We start with an 87-residue minibinder that lays its second and third helices against the ribonuclease P protein component from Sulfurovaceae.

The target reads: MGRLNRFQRITQQRDFDRVYRRADKVWHTPWFVLFYQKGSRYSVAFVAGKKVGKAVARNRAKRRLRALFQERIAEYRPGSYILVAKAAILDVEYAELQQAWSKALERSGAIQPSARRAVRS

The starting binder reads: MTYKEKREALKELMKKYDPLAAESFDDVMDVFEERIEELAEEEDLSEEAVDAYLQDMLSGVARLFLRYMEEEEGIEGLEDIEELIDQ

A model of the two together, with the target as the first chain:
Amino acid sequence: MGRLNRFQRITQQRDFDRVYRRADKVWHTPWFVLFYQKGSRYSVAFVAGKKVGKAVARNRAKRRLRALFQERIAEYRPGSYILVAKAAILDVEYAELQQAWSKALERSGAIQPSARRAVRS
Amino acid sequence: MTYKEKREALKELMKKYDPLAAESFDDVMDVFEERIEELAEEEDLSEEAVDAYLQDMLSGVARLFLRYMEEEEGIEGLEDIEELIDQ
């Protein structure tokens, strides 16, 4: 299956409400929060609030979250993902973000088991 | 309690157990407030309707926090947070 662009954006307030209130997993980091709700469809939102800054800063924060999400997009289980930026995301090293994102996915159960490569000693 | 009072009380309670989650929660509610305010202007929602949505969202986030604490930290019976939800 080569359908890596099956993610749709969450746009409806009711869908945001559902995910925020009824996420199966939430994971907090210094730079972002992940809300993950299991489901049969693929949807995502990247959001940034007033503490991140004005439009330019918020767009940069969302761009960094989108880059993280895109890197491993083939590995995700279906469902709804909301990534909420925190102000610290503007200045953090990308490698630290990648490490935090990998842990968030692992702890959220959002990675398909067959997508992982076995670690060999 | 007003929404604002309840939100601030919840934030302070969460900080006692998980400061990182408390900060995250505050950021999330800021995002949600801004989005609801925009929708209220566009769709002419009443102040009562906006308040009801925000109170409902606050309760939902609090319940997610309780489950997070149980699942990740093994901590149950956070009565102070449970009491706040029921208000």

Every structure here is a model, and every effect on binding is predicted from such models, not measured.

The binder's second helix offers acidic side chains to the target's Lys51, Arg58 and Lys86, while its Ser24 hydrogen-bonds to target His28 and Lys86. Binder Val28, Phe32, Met57 and Leu64 cover a largely nonpolar patch around target Tyr20 and Phe35. Each variant is compared with the parent sequence, meaning the best design so far.

We begin with M57I, and predicted binding is essentially unchanged. In the third helix, methionine lies against target Asp17, Tyr20 and Arg21. The shorter isoleucine gives up Tyr20 but keeps the others, so that extra reach appears dispensable. The parent sequence keeps methionine.

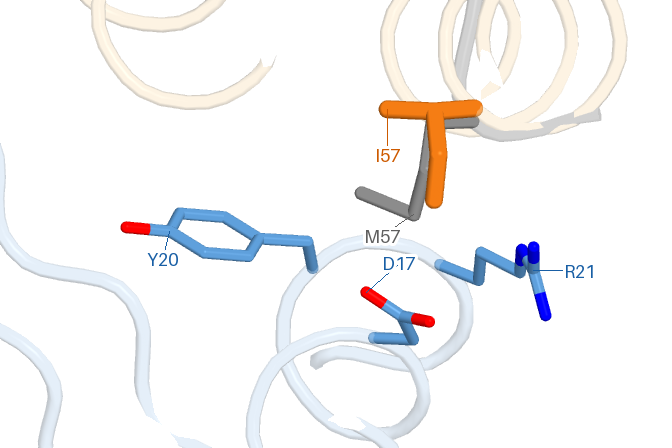
M57I beside target Asp17, Tyr20 and Arg21, with the old side chain in gray, the new one in orange and target residues in blue. Here and below, any dashes link polar atoms that lie close in one sampled model; the discussion ignores those that don't recur across predictions.

With E34I, in the second helix, predicted affinity falls sharply. Glutamate forms a salt bridge with target Arg58 and a hydrogen bond to the backbone of Lys50. Isoleucine rests against target Gly49 and Lys50 but can supply neither polar interaction, and the third helix sheds some packing too. Nonpolar contact seems a poor substitute here.

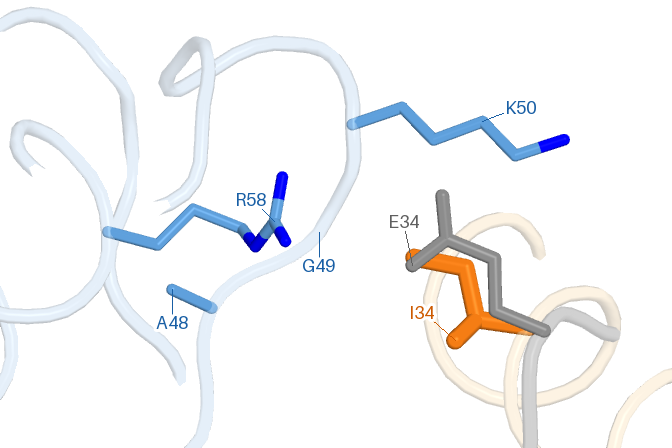
E34I with target Ala48, Gly49, Lys50 and Arg58.

The D30P variant is predicted to bind more weakly. Aspartate leans on target Lys50 and pairs with Lys51, whereas proline holds no lasting contact. The salt bridges from binder Asp26 and Glu34 also disappear, despite new packing elsewhere. Proline lacks the backbone hydrogen a helix needs, so it may distort the second helix as well as remove a charge.

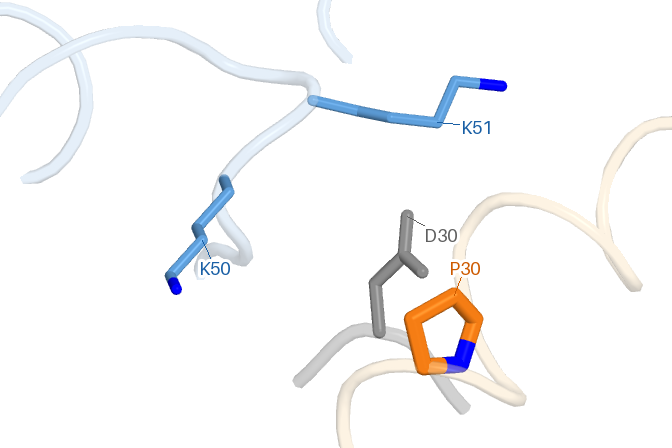
D30P beside target Lys50 and Lys51.

Back at position 34, E34K reduces predicted binding. The links to target Lys50 and Arg58 vanish, lysine finds no stable partner, and binder Asp26 and Val28 lose contacts. Repulsion from this basic patch is plausible, but since neutral isoleucine fares badly too, the shared cause is probably the missing carboxylate.

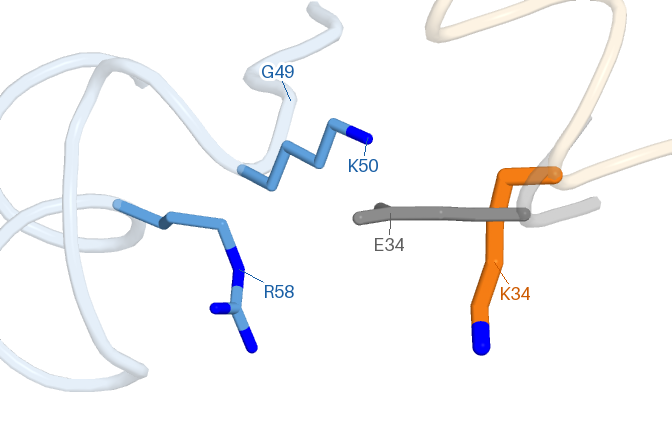
E34K with target Gly49, Lys50 and Arg58.

Now take S24H, which is predicted to impair binding severely. Serine hydrogen-bonds to both His28 and Lys86 of the target. Histidine keeps the His28 bond and reaches target Thr29 and Val33, but merely touches Lys86. Binder Asp27 gains a salt bridge to that lysine, while Glu23, Val28 and Tyr68 lose packing. The ring may be too bulky for the helix to seat as before.

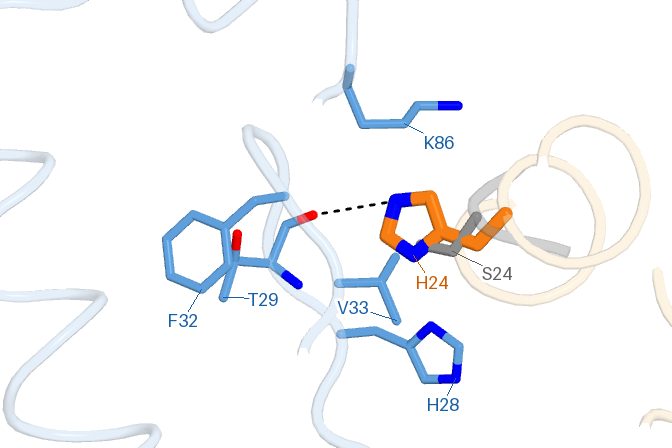
S24H among target His28, Thr29, Phe32, Val33 and Lys86.

One helical turn along, D27E improves predicted binding. Aspartate has a salt bridge with target Lys51, and glutamate lies against that lysine instead. Elsewhere, binder Leu64 gains target Val26, and binder Arg35 loses target Phe16. The extra methylene may give a better fit while keeping negative charge near the lysines. This swap enters the parent sequence.

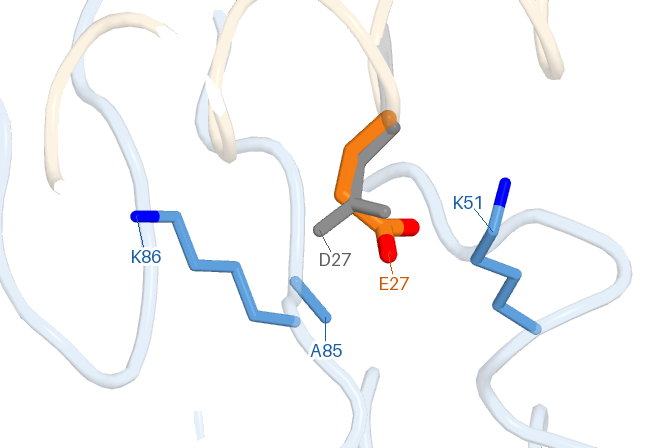
D27E with target Lys51, Ala85 and Lys86.

On that background comes S24Y, and predicted affinity drops steeply. Serine nestles against target His28 and Val33 and bonds to His28 and Lys86. With tyrosine, the binder cannot be placed reliably, so we have no new contacts to interpret. Taken with histidine, the result suggests there is little room for a ring.

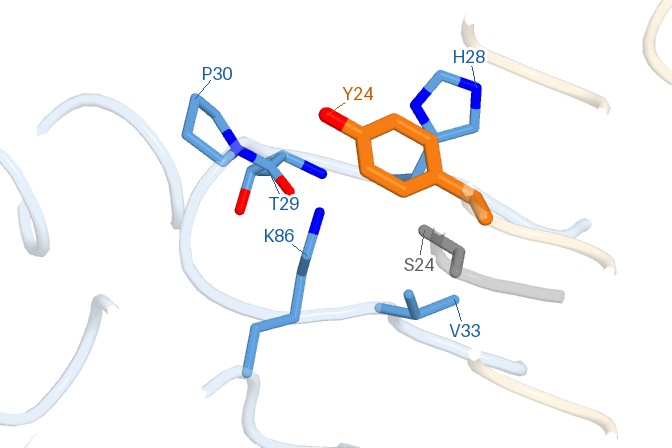
S24Y with target His28, Thr29, Pro30, Val33 and Lys86.

The V28L swap leaves predicted binding about where it was. Valine meets target Tyr20, Phe35 and Val84, and leucine retains Phe35 and Val84. This patch apparently accepts either aliphatic side chain, and valine stays.

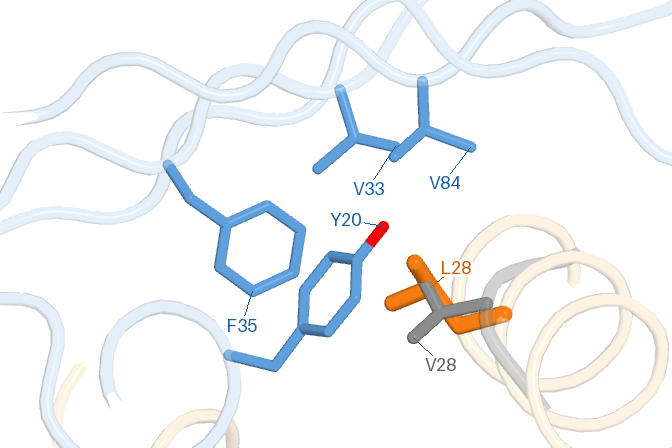
V28L among target Tyr20, Val33, Phe35 and Val84.

Over in the third helix, R67K makes no clear difference to predicted affinity. Arginine donates a hydrogen bond to the backbone of target Ala23, while lysine bonds to that of Asp24. Binder Glu27 also picks up a backbone bond at target Gly49. It looks like an even trade, and it is not carried forward.

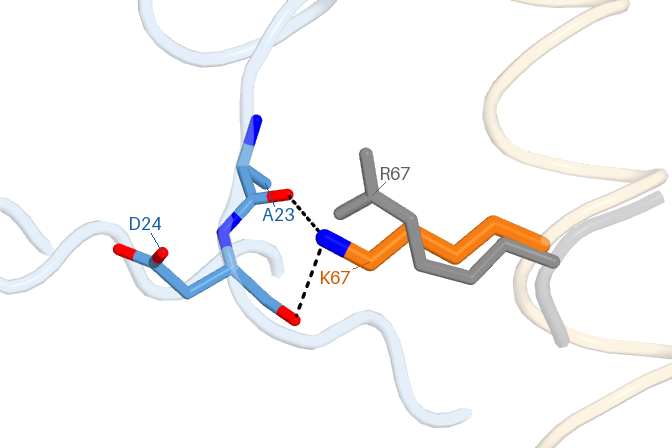
R67K beside target Ala23 and Asp24.

At the same position, R67Q leaves predicted binding unchanged. Glutamine also moves the backbone bond from target Ala23 to Asp24, and binder Leu64 slips off target Val26. A positive charge seems unnecessary here, though the parent sequence retains arginine.

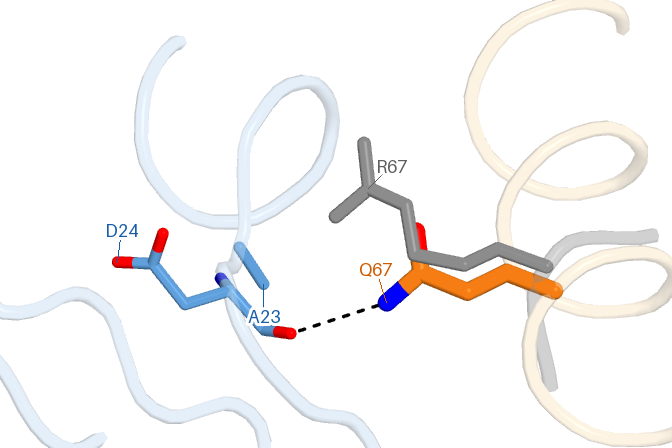
R67Q beside target Ala23 and Asp24.

The L64S variant is predicted to bind far more weakly. Leucine extends from the third helix to target Arg21, Ala23, Val26 and Phe35. Small, polar serine only grazes that surface and no longer reaches Phe35, which probably leaves a gap in the hydrophobic center of the interface.

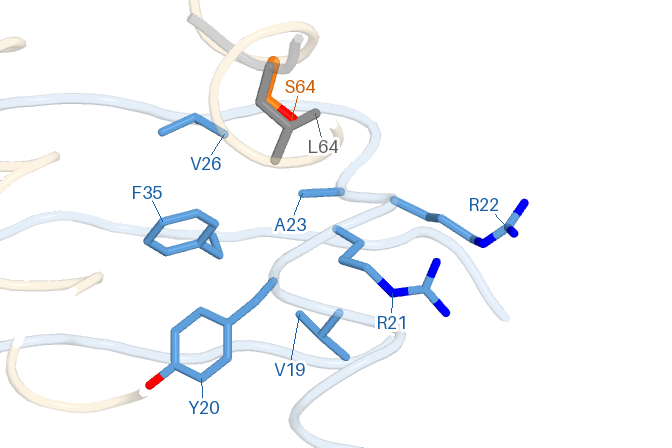
L64S with target residues including Tyr20, Arg21, Ala23, Val26 and Phe35.

With E37R, predicted binding is reduced. Neither side chain at this second-helix position keeps a hold on the target, so direct contacts do not explain the result. Binder Tyr53 loses a hydrogen bond to target Gln13, while binder Phe32 and Ile36 gain packing. One possibility is that reversing the charge weakens longer-range attraction to the basic target.

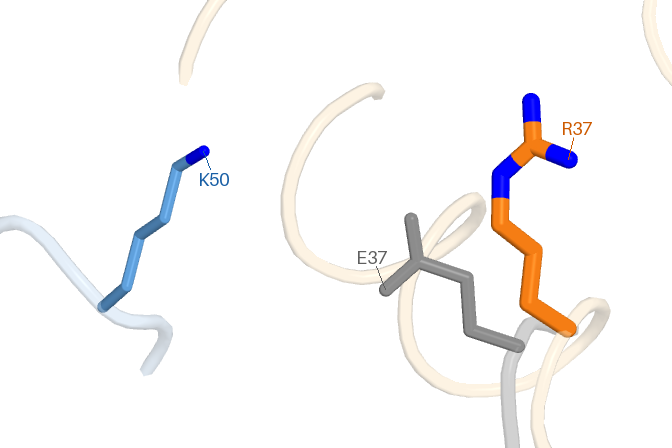
E37R with target Lys50.

Near the start of the second helix we have A21L, and predicted affinity rises. Alanine and leucine both touch target His28, so no new partner accounts for the gain. The larger side chain may simply cover the ring more fully. Leu21 joins Glu27 in the parent sequence.

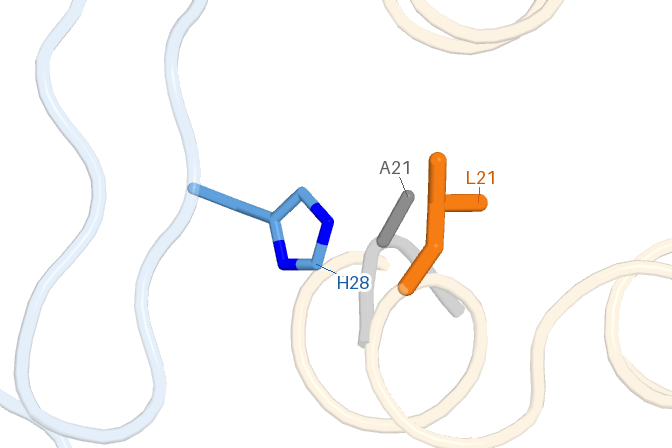
A21L beside target His28.

The F32I variant is predicted to bind more tightly. Both side chains sit against target Tyr20, and in the variant binder Glu34 gains packing against target Lys50. Perhaps the more compact isoleucine lets the second helix settle better while keeping a nonpolar contact. We carry Ile32 forward as well.

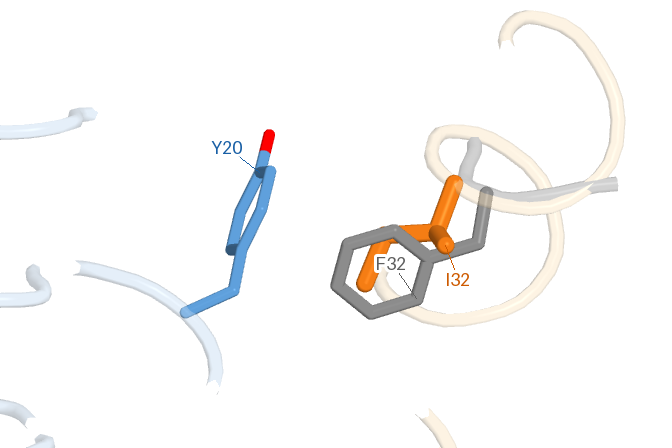
F32I beside target Tyr20.

After E71M, in the third helix, predicted binding is much the same. Glutamate's salt bridge with target Lys25 goes, and methionine makes no consistent contact. Binder Arg67 loses its bond to target Ala23, while binder Leu20 gains contact with target Pro30. The bridge may contribute little because water competes for both charges. Glutamate stays.

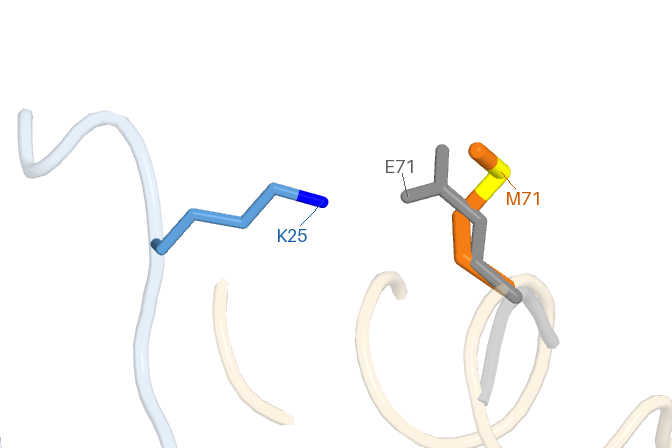
E71M with target Lys25.

Reversing a charge with R67E leaves predicted affinity about level. Arginine here bonds to the backbone of target Ala23 and Asp24, and glutamate has no persistent partner. Together with lysine and glutamine, this suggests those bonds matter little. The parent sequence stands.

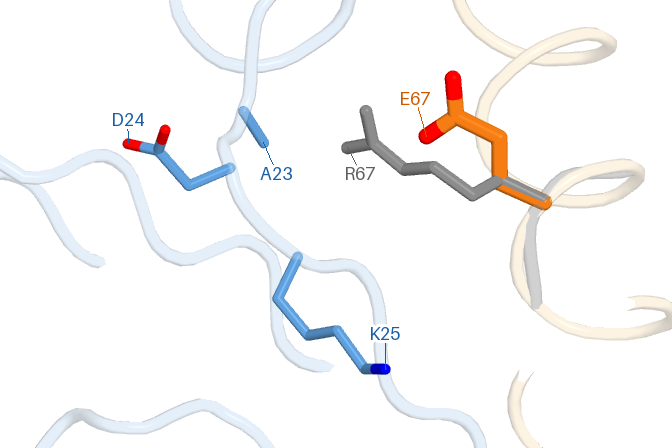
R67E with target Ala23, Asp24 and Lys25.

The best design overall combines A21L, D27E and F32I, and it is predicted to bind far more tightly than the start, with a confidently modelled interface.

Its sequence is: MTYKEKREALKELMKKYDPLLAESFDEVMDVIEERIEELAEEEDLSEEAVDAYLQDMLSGVARLFLRYMEEEEGIEGLEDIEELIDQ

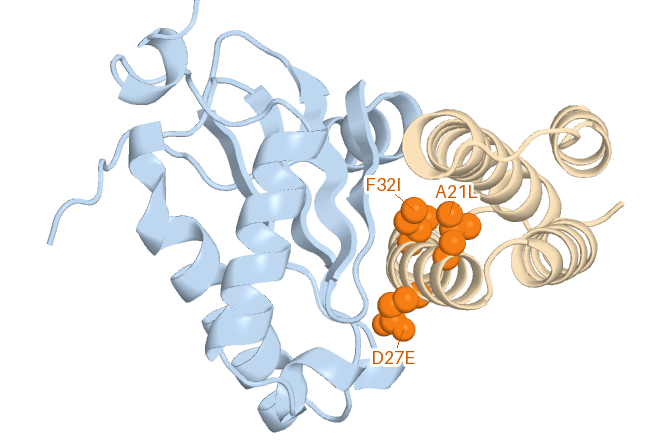
The whole final complex, with the target in pale blue, the binder in pale orange and side chains that differ from the start as orange spheres.

So what does this target want from a binder? The predictions favor an acidic second helix facing the target's Lys50, Lys51, Arg58 and Lys86, with glutamate at binder positions 27 and 34, aspartate at 30, and Glu37 retained nearby. They favor a small hydrogen-bonding serine at 24, between target His28 and Lys86. For nonpolar contact, they favor leucine at 21 against target His28, isoleucine at 32 against Tyr20, valine or leucine at 28 against Phe35, and leucine at 64 over Ala23, Val26 and Phe35.

Binder positions 57, 67 and 71 tolerate the swaps tried. The things to avoid, on these predictions, are a bulky ring at 24, proline at 30, loss of the acid at 34, a positive charge at 37, and a small polar side chain at 64.